Engineer: The target is a YpoC-like domain-containing protein from Staphylococcus: MPYVQKRKLKSKEAHALLDQYWSAIEQFFKQCNHIEEKALSNLSEDTLDTLPVVPMNFKERYDYILQRKYHFMGFKQMQTMKNELIKMNAAYLIRTKHQQKRS

The starting minibinder is: NLYNRMLIALSKKMIKALLKLLDSKEFDKAIKKLAKETDEPEEDYKKERKELKKQLKELRKQLKNIPPGEVQKAYDKVKWVEERISYFFD

The predicted pose of the binder on its target:
């Protein structure tokens, strides 16, 4: 989404790209946490508390994104969440390797 | 504990600074610039500013007598508000 991120997100083409971008983030979240849940909005706080790779304030940020999916503010939150997921997953994988070596 | 007291103090300082920033002329300029660049109504960004102020004021109220187990969550929410404010200057 780099060429449209600072201009206009109103076109059908931009909306399609935003849909694909958010879908990829949702799929990555599921892969990081090894879950099959089709609708992430259905995850309870109790379920989220059991998962290893959950961004801070996930439910609030998720709702924020859905309310602004085709708005610049929503896109910025998608980018932030994606970047946070990448970093948290990498840290999680490193941490689990060190735990295996110490046990 | 000491960690929680440090987070409370930091959160209070951040809230004060962010509320001042949200009311500044610099923020007014940031809204106008962003609305033009994105071809979105200024009102959408003014609504975001109003929501951010509301959330900071609620967090400030929560911090006055916050249970120890809630301190980290409050700090995380202050950081999330700071993040959204930063989008106006990106």
């Amino acid at each position: 989404m780099p060429y449209v991120q600072k201009r206009k997100l109103k076109s059908k083409e931009a909306h399609a790209l935003l849909d694909q971008y958010w879908s990829a983030i949702e799929q990555f979240f599921k892969q990081c946490n090894h879950i099959e849940e089709k609708a992430l909005s259905n995850l309870s706080e109790d379920t989220l508390d059991t998962l290893p790779v959950v961004p801070m304030n996930f439910k609030e940020r998720y709702d924020y994104i859905l309310q602004r999916k085709y708005h610049f503010m929503g896109f910025k939150q998608m980018q932030t969440m994606k970047n946070e997921l990448i970093k948290m997953n990498a840290a999680y994988l490193i941490r689990t390797k060190h735990q295996q070596k110490r046990s | 504990n000491l960690y929680n007291r440090m987070l409370i103090a930091l959160s209070k300082k951040m809230i004060k600074a962010l509320l001042k920033l949200l009311d500044s002329k610099e923020f007014d300029k940031a809204i106008k610039k962003l609305a033009k660049e994105t071809d979105e109504p200024e009102e959408d960004y003014k609504k975001e500013r109003k929501e951010l102020k509301k959330q900071l004021k609620e967090l400030r109220k929560q911090l006055k007598n916050i249970p120890p187990g809630e301190v980290q969550k409050a700090y995380d929410k202050v950081k999330w508000v700071e993040e959204r404010i930063s989008y106006f200057f990106d």

Analyst: All structures and binding effects here are model predictions, so experiments might show otherwise.

Engineer: True or false: the binder changes D39E/W80S would boost affinity.

Analyst: False; predicted affinity falls sharply, so the start remains our reference. In binder helix 4, W80 lies against the target's E60, R61 and Y64, whereas serine only hydrogen-bonds to target N57. Loop residue 39 keeps its backbone hydrogen bond to target K10 but loses the salt bridge. Either loss could matter.

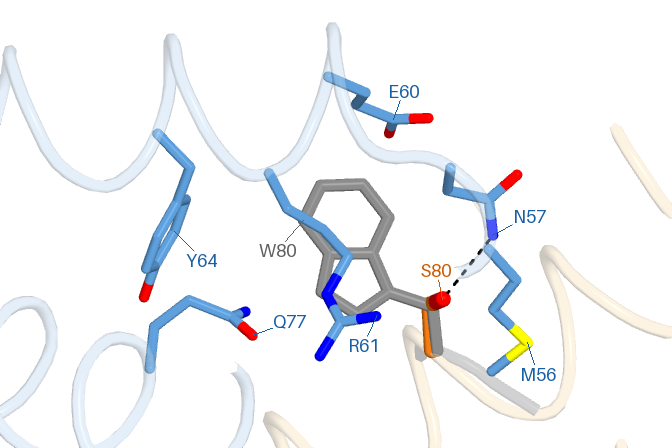
W80S beside target E60, R61 and Y64, with the old side chain gray, the new one orange and target residues blue. Each close-up shows one of several predicted models, with close polar atoms joined by dashes; a bond that most other predictions lack is treated as absent in the text.

Engineer: Can E51Q/Y87F/F88N/D90I out-bind the reference?

Analyst: No, it is predicted to fall short. Binder positions 51 and 90 give up salt bridges to target R68 and K76. Without the hydroxyl, residue 87 loses its hydrogen bonds, and new ones from N88 to target Y64 and Q77 apparently cannot compensate.

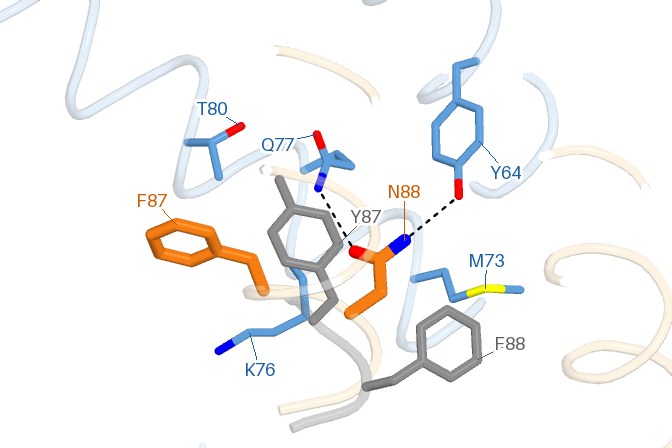
Y87F/F88N among target Y64, M73, K76, Q77 and T80.

Engineer: Does D39R/Y45Q/E48M/F88Y strengthen or weaken the complex?

Analyst: It greatly weakens the modelled complex, leaving no reliable pose. Binder D39 and E48 normally pair with target K10 and R68, while binder Y45 and F88 touch target M73. Disturbing charge pairing and packing together is a plausible cause.

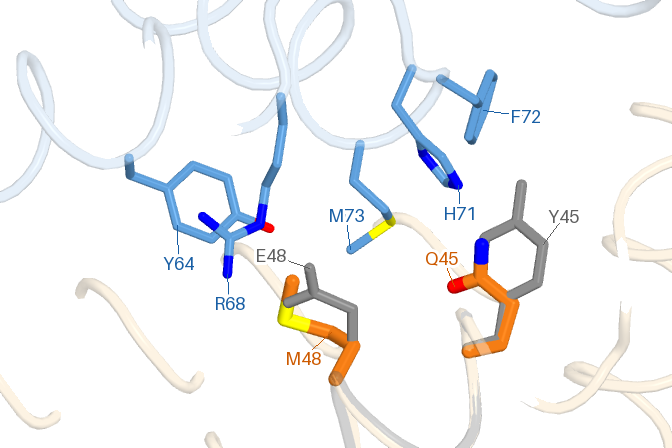
E48M/Y45Q laid onto the reference pose, near target Y64, R68, H71 and M73.

Engineer: How would you characterise the impact of A74V on the bound state?

Analyst: The predicted bound state is stabilised, and this variant becomes the reference. Neither side chain at this helix 4 position steadily touches the target. Binder E37 and D90 gain contacts with target R7, so the benefit may be indirect.

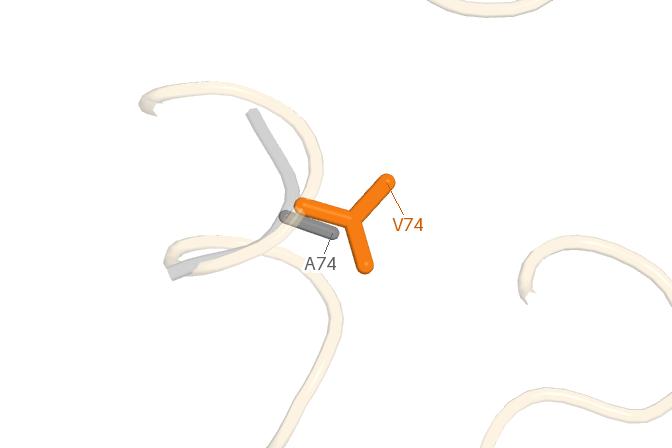
A74V, with no target residue close enough to draw.

Engineer: True or false: D76N/Y87V would boost affinity.

Analyst: True, computed affinity rises, and both changes carry forward. N76 keeps the contacts with target M56 and N57. V87 gives up hydrogen bonds but sits against target F72, M73 and K76, a largely nonpolar patch that may suit valine. Neither change is tested alone.

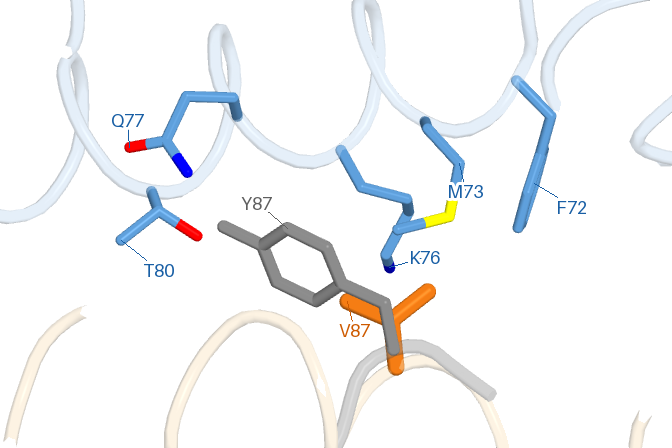
Y87V beside target F72, M73, K76, Q77 and T80.

Engineer: Can D39G/K77L out-bind this new reference?

Analyst: No, predicted binding falls far short, and the binder's placement is uncertain. Glycine removes a loop side chain that touches target K10, and leucine in helix 4 cannot keep lysine's salt bridge to target E60.

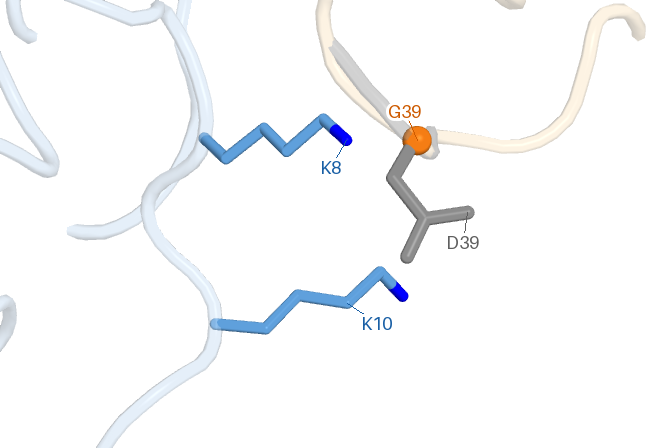
D39G overlaid on the reference pose, near target K8 and K10.

Engineer: Does K61E/K77L strengthen or weaken the complex?

Analyst: It weakens it greatly in the prediction. L77 touches target N57 and E60 without a salt bridge, and binder D90 loses its bridge to target K76. Residue 61, in binder helix 3, has no steady target contact either way, though its charge reversal could contribute.

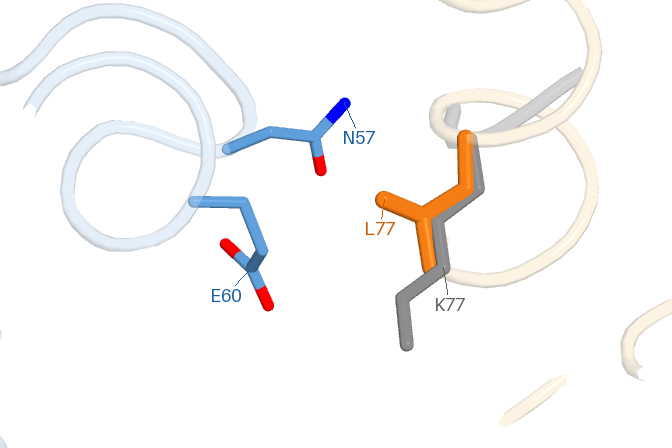
K77L beside target N57 and E60.

Engineer: How does L34I/E40F affect the bound state?

Analyst: The modelled bound state is destabilised. Residue 34, in binder helix 2, still meets target F72, and loop residue 40 extends its reach from target H71 to L9, K10 and F72. However, neighbouring binder residues 37 to 39 lose contacts with target R7 and K10, perhaps offsetting that gain.

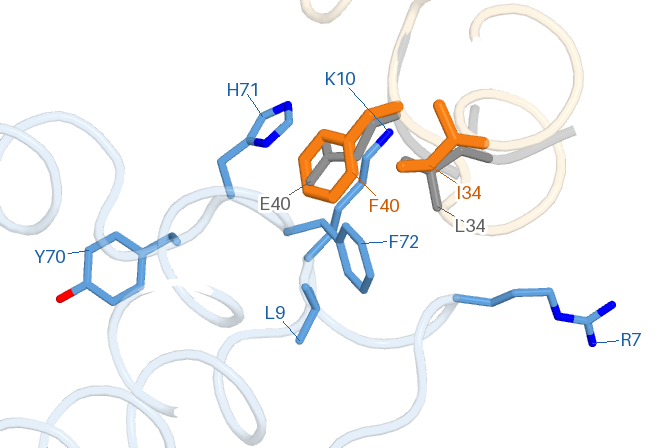
L34I/E40F near target L9, K10, H71 and F72.

Engineer: True or false: E40F alone would boost affinity.

Analyst: False; predicted affinity goes down. The ring makes the same new contacts, but binder E48 and W80 lose packing against target R68 and Q77, respectively. A local gain seems to carry a cost elsewhere.

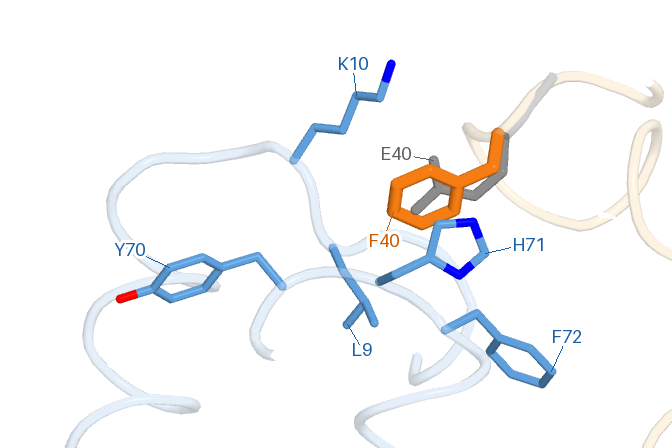
E40F among target L9, K10, Y70, H71 and F72.

Engineer: Can E26K/L34I/E40F/K77L out-bind the reference?

Analyst: Yes, it is predicted to, and it becomes the reference. I34 and F40 pack as in the earlier variants, while L77 rests against target E60 in place of the salt bridge. Only E26K, in helix 2, has not appeared in a losing variant, and it has no steady target contact. The contacts don't explain this gain, so the credit stays with the combination.

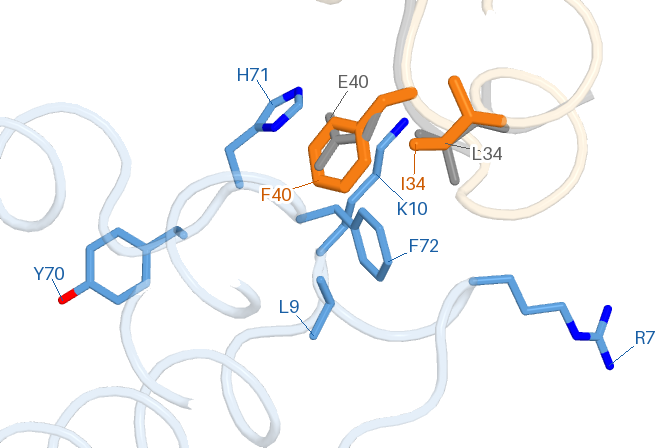
L34I/E40F beside target R7, L9, K10, H71 and F72.

Engineer: Does L77R strengthen or weaken the complex?

Analyst: Neither; predicted binding is about level, so leucine stays. Arginine restores a salt bridge to target E60, but binder E48 and E51 lose theirs to target R68. The effects may cancel.

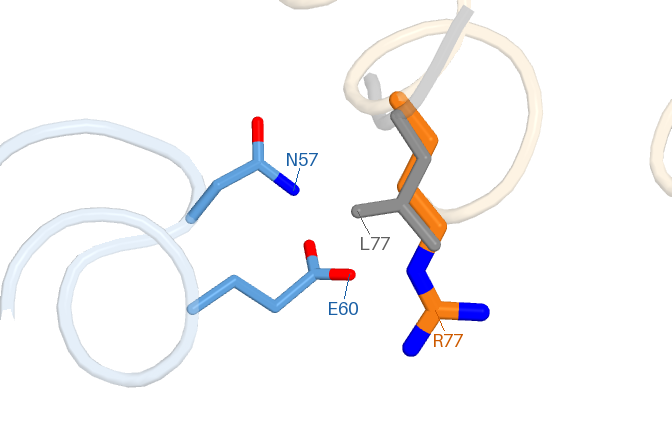
L77R beside target N57 and E60.

Engineer: What is the impact of I34Q/T38D/E48W/W80Y on the bound state?

Analyst: It is strongly destabilised in the model, with no dependable pose. Polar groups replace the binder's packing against target F72, residue 48 loses the charge that complements target R68, and residue 80 gets a smaller ring. Any of these could hurt.

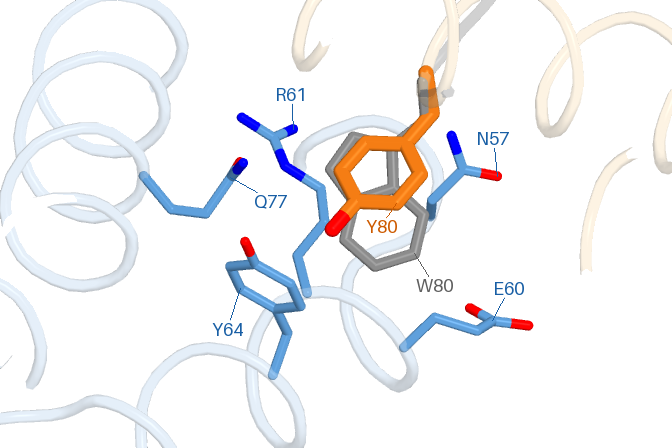
W80Y placed on the reference pose, near target E60, R61, Y64 and Q77.

Engineer: True or false: E48R/E83D would boost affinity.

Analyst: False; expected affinity drops steeply, and no clear pose emerges. E48, in binder helix 3, hydrogen-bonds to target Y64 and pairs with target R68, which arginine would probably repel. The shorter D83 might also struggle to reach target T80.

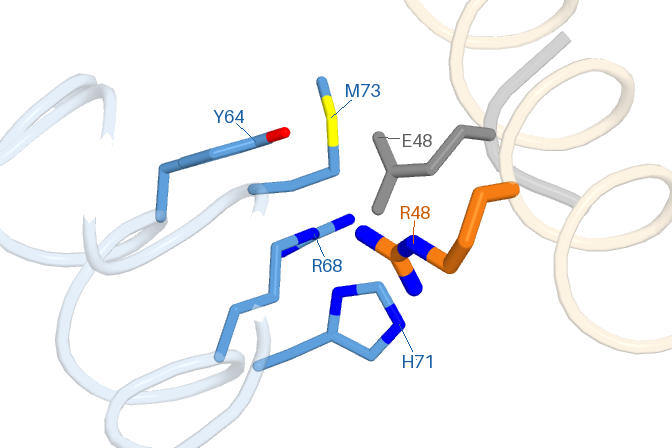
E48R laid onto the reference pose, near target Y64, R68, H71 and M73.

Engineer: Can W80Q out-bind the reference?

Analyst: No, its computed binding falls short. Tryptophan spans target E60, R61, Y64 and Q77 and hydrogen-bonds to the last, whereas glutamine touches only R61. This single change suggests that the broad ring itself matters.

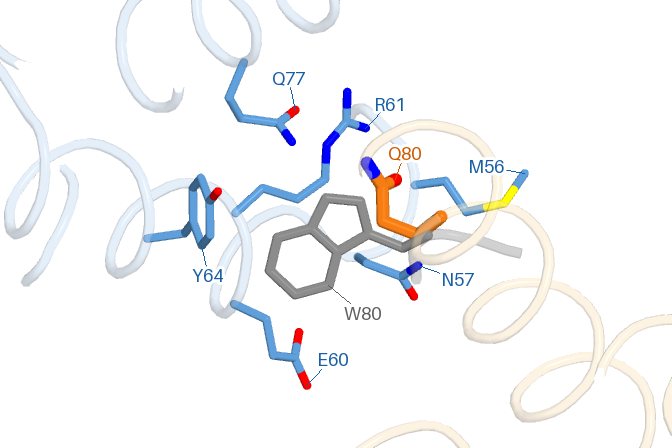
W80Q among target E60, R61, Y64 and Q77.

Engineer: Does Y45N/W80T strengthen or weaken the complex?

Analyst: It weakens the predicted complex severely, and the pose shifts. Residue 45, in binder helix 3, leaves target H71 and M73 for F72, while the new threonine only hydrogen-bonds to target N57. The two aromatic side chains probably help seat the binder.

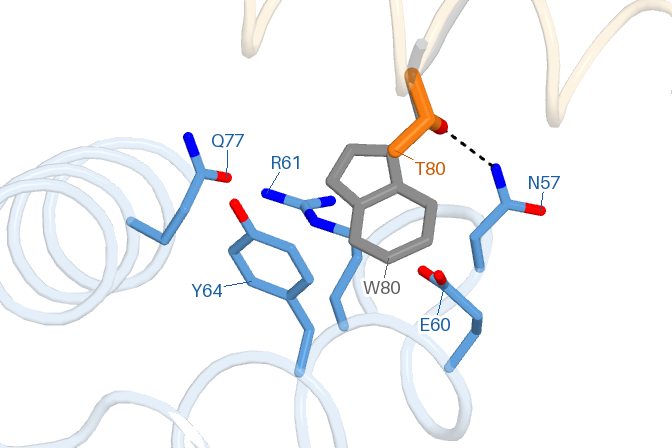
W80T near target N57, E60, R61, Y64 and Q77.

Engineer: How would you characterise the impact of N1S/D39G?

Analyst: The modelled bound state is essentially unaltered, and the reference stands. Binder residue 1 has no steady target contact either way. G39 loses aspartate's contacts with target R7 and K10, so these seem dispensable in this background.

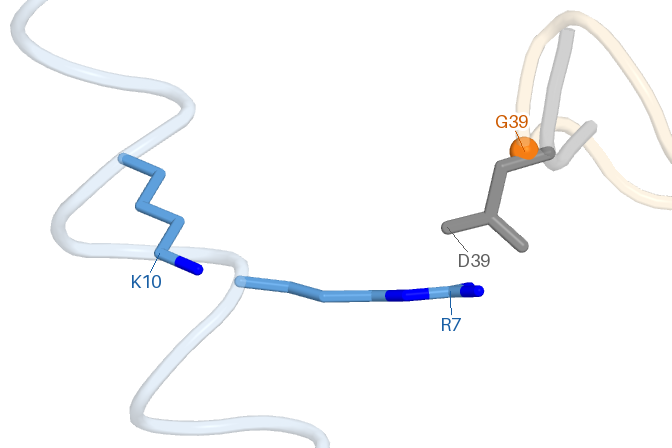
D39G beside target R7 and K10.

Engineer: True or false: T38A/R84W would boost affinity.

Analyst: False; predicted affinity is far lower. In helix 4, W84 reaches beyond target Y64 to M73, K76 and Q77. But binder residue 38 loses target K6, and binder E83 loses target T80. The bulky ring may displace its neighbour, though the changes aren't separated.

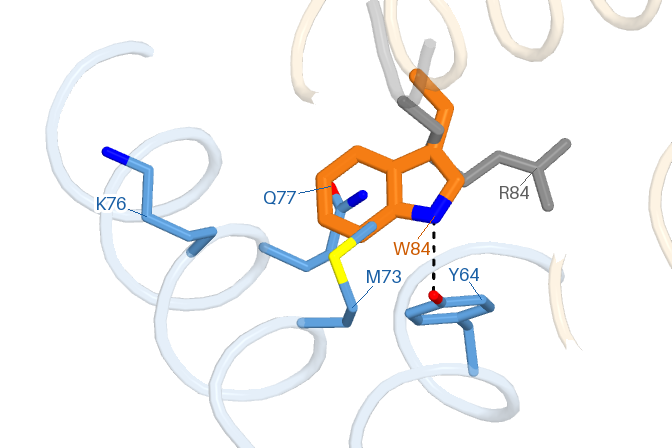
R84W among target Y64, M73, K76 and Q77.

Engineer: Can E37Q/E48F/N76L/W80E out-bind the reference?

Analyst: No, it is predicted to fall far short, without a trustworthy pose. It removes the binder's charged partners for target K6 and R68, and swaps tryptophan for an acid that target E60 may repel. Leucine's effect near target M56 is unclear.

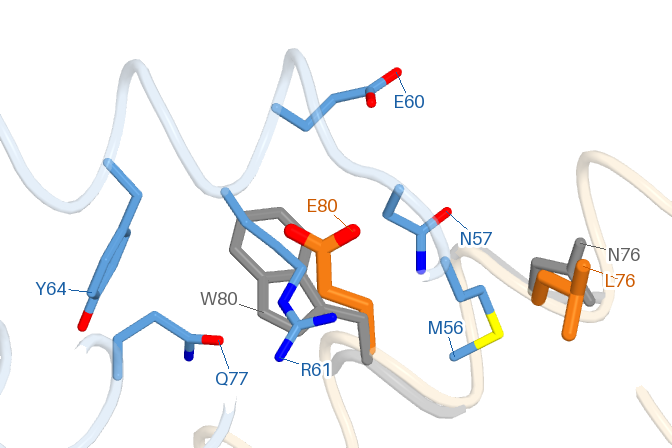
N76L/W80E overlaid on the reference pose, near target M56, N57, E60 and R61.

Engineer: Which design comes out best overall?

Analyst: The one carrying E26K/L34I/E40F/A74V/D76N/K77L/Y87V, predicted to bind far better than the start: NLYNRMLIALSKKMIKALLKLLDSKKFDKAIKKIAKETDFPEEDYKKERKELKKQLKELRKQLKNIPPGEVQKVYNLVKWVEERISVFFD

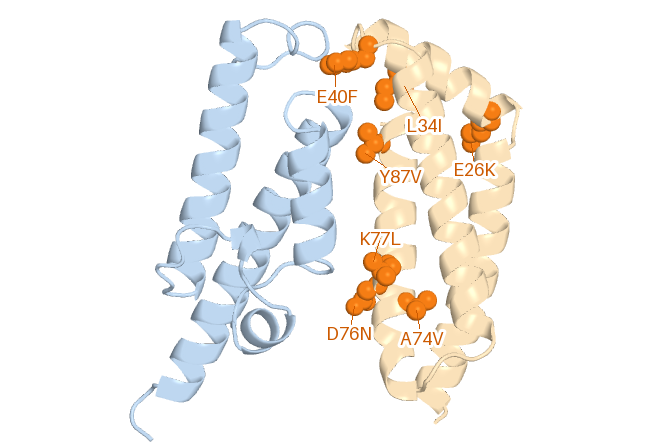
The final complex, target pale blue and binder pale orange, with side chains that differ from the start as orange spheres.

Engineer: What does this target want from a binder?

Analyst: The predictions favour tryptophan at binder position 80, spread across target E60, R61, Y64 and Q77. Judging from combined changes, they also favour acids at 48 and 51 facing target R68, an acid at 90 facing target K76, and glutamate at 83 reaching target T80. Around target H71, F72 and M73, the best design supplies packing from I34, T38, F40, Y45, V87 and F88, although F40 succeeds only in company. Binder position 77 accepts leucine or arginine, and 39 tolerates glycine in the final background.

The predictions argue against shrinking binder W80, removing or reversing the charge at 48, and adding bulky rings whose new contacts come at the expense of existing ones.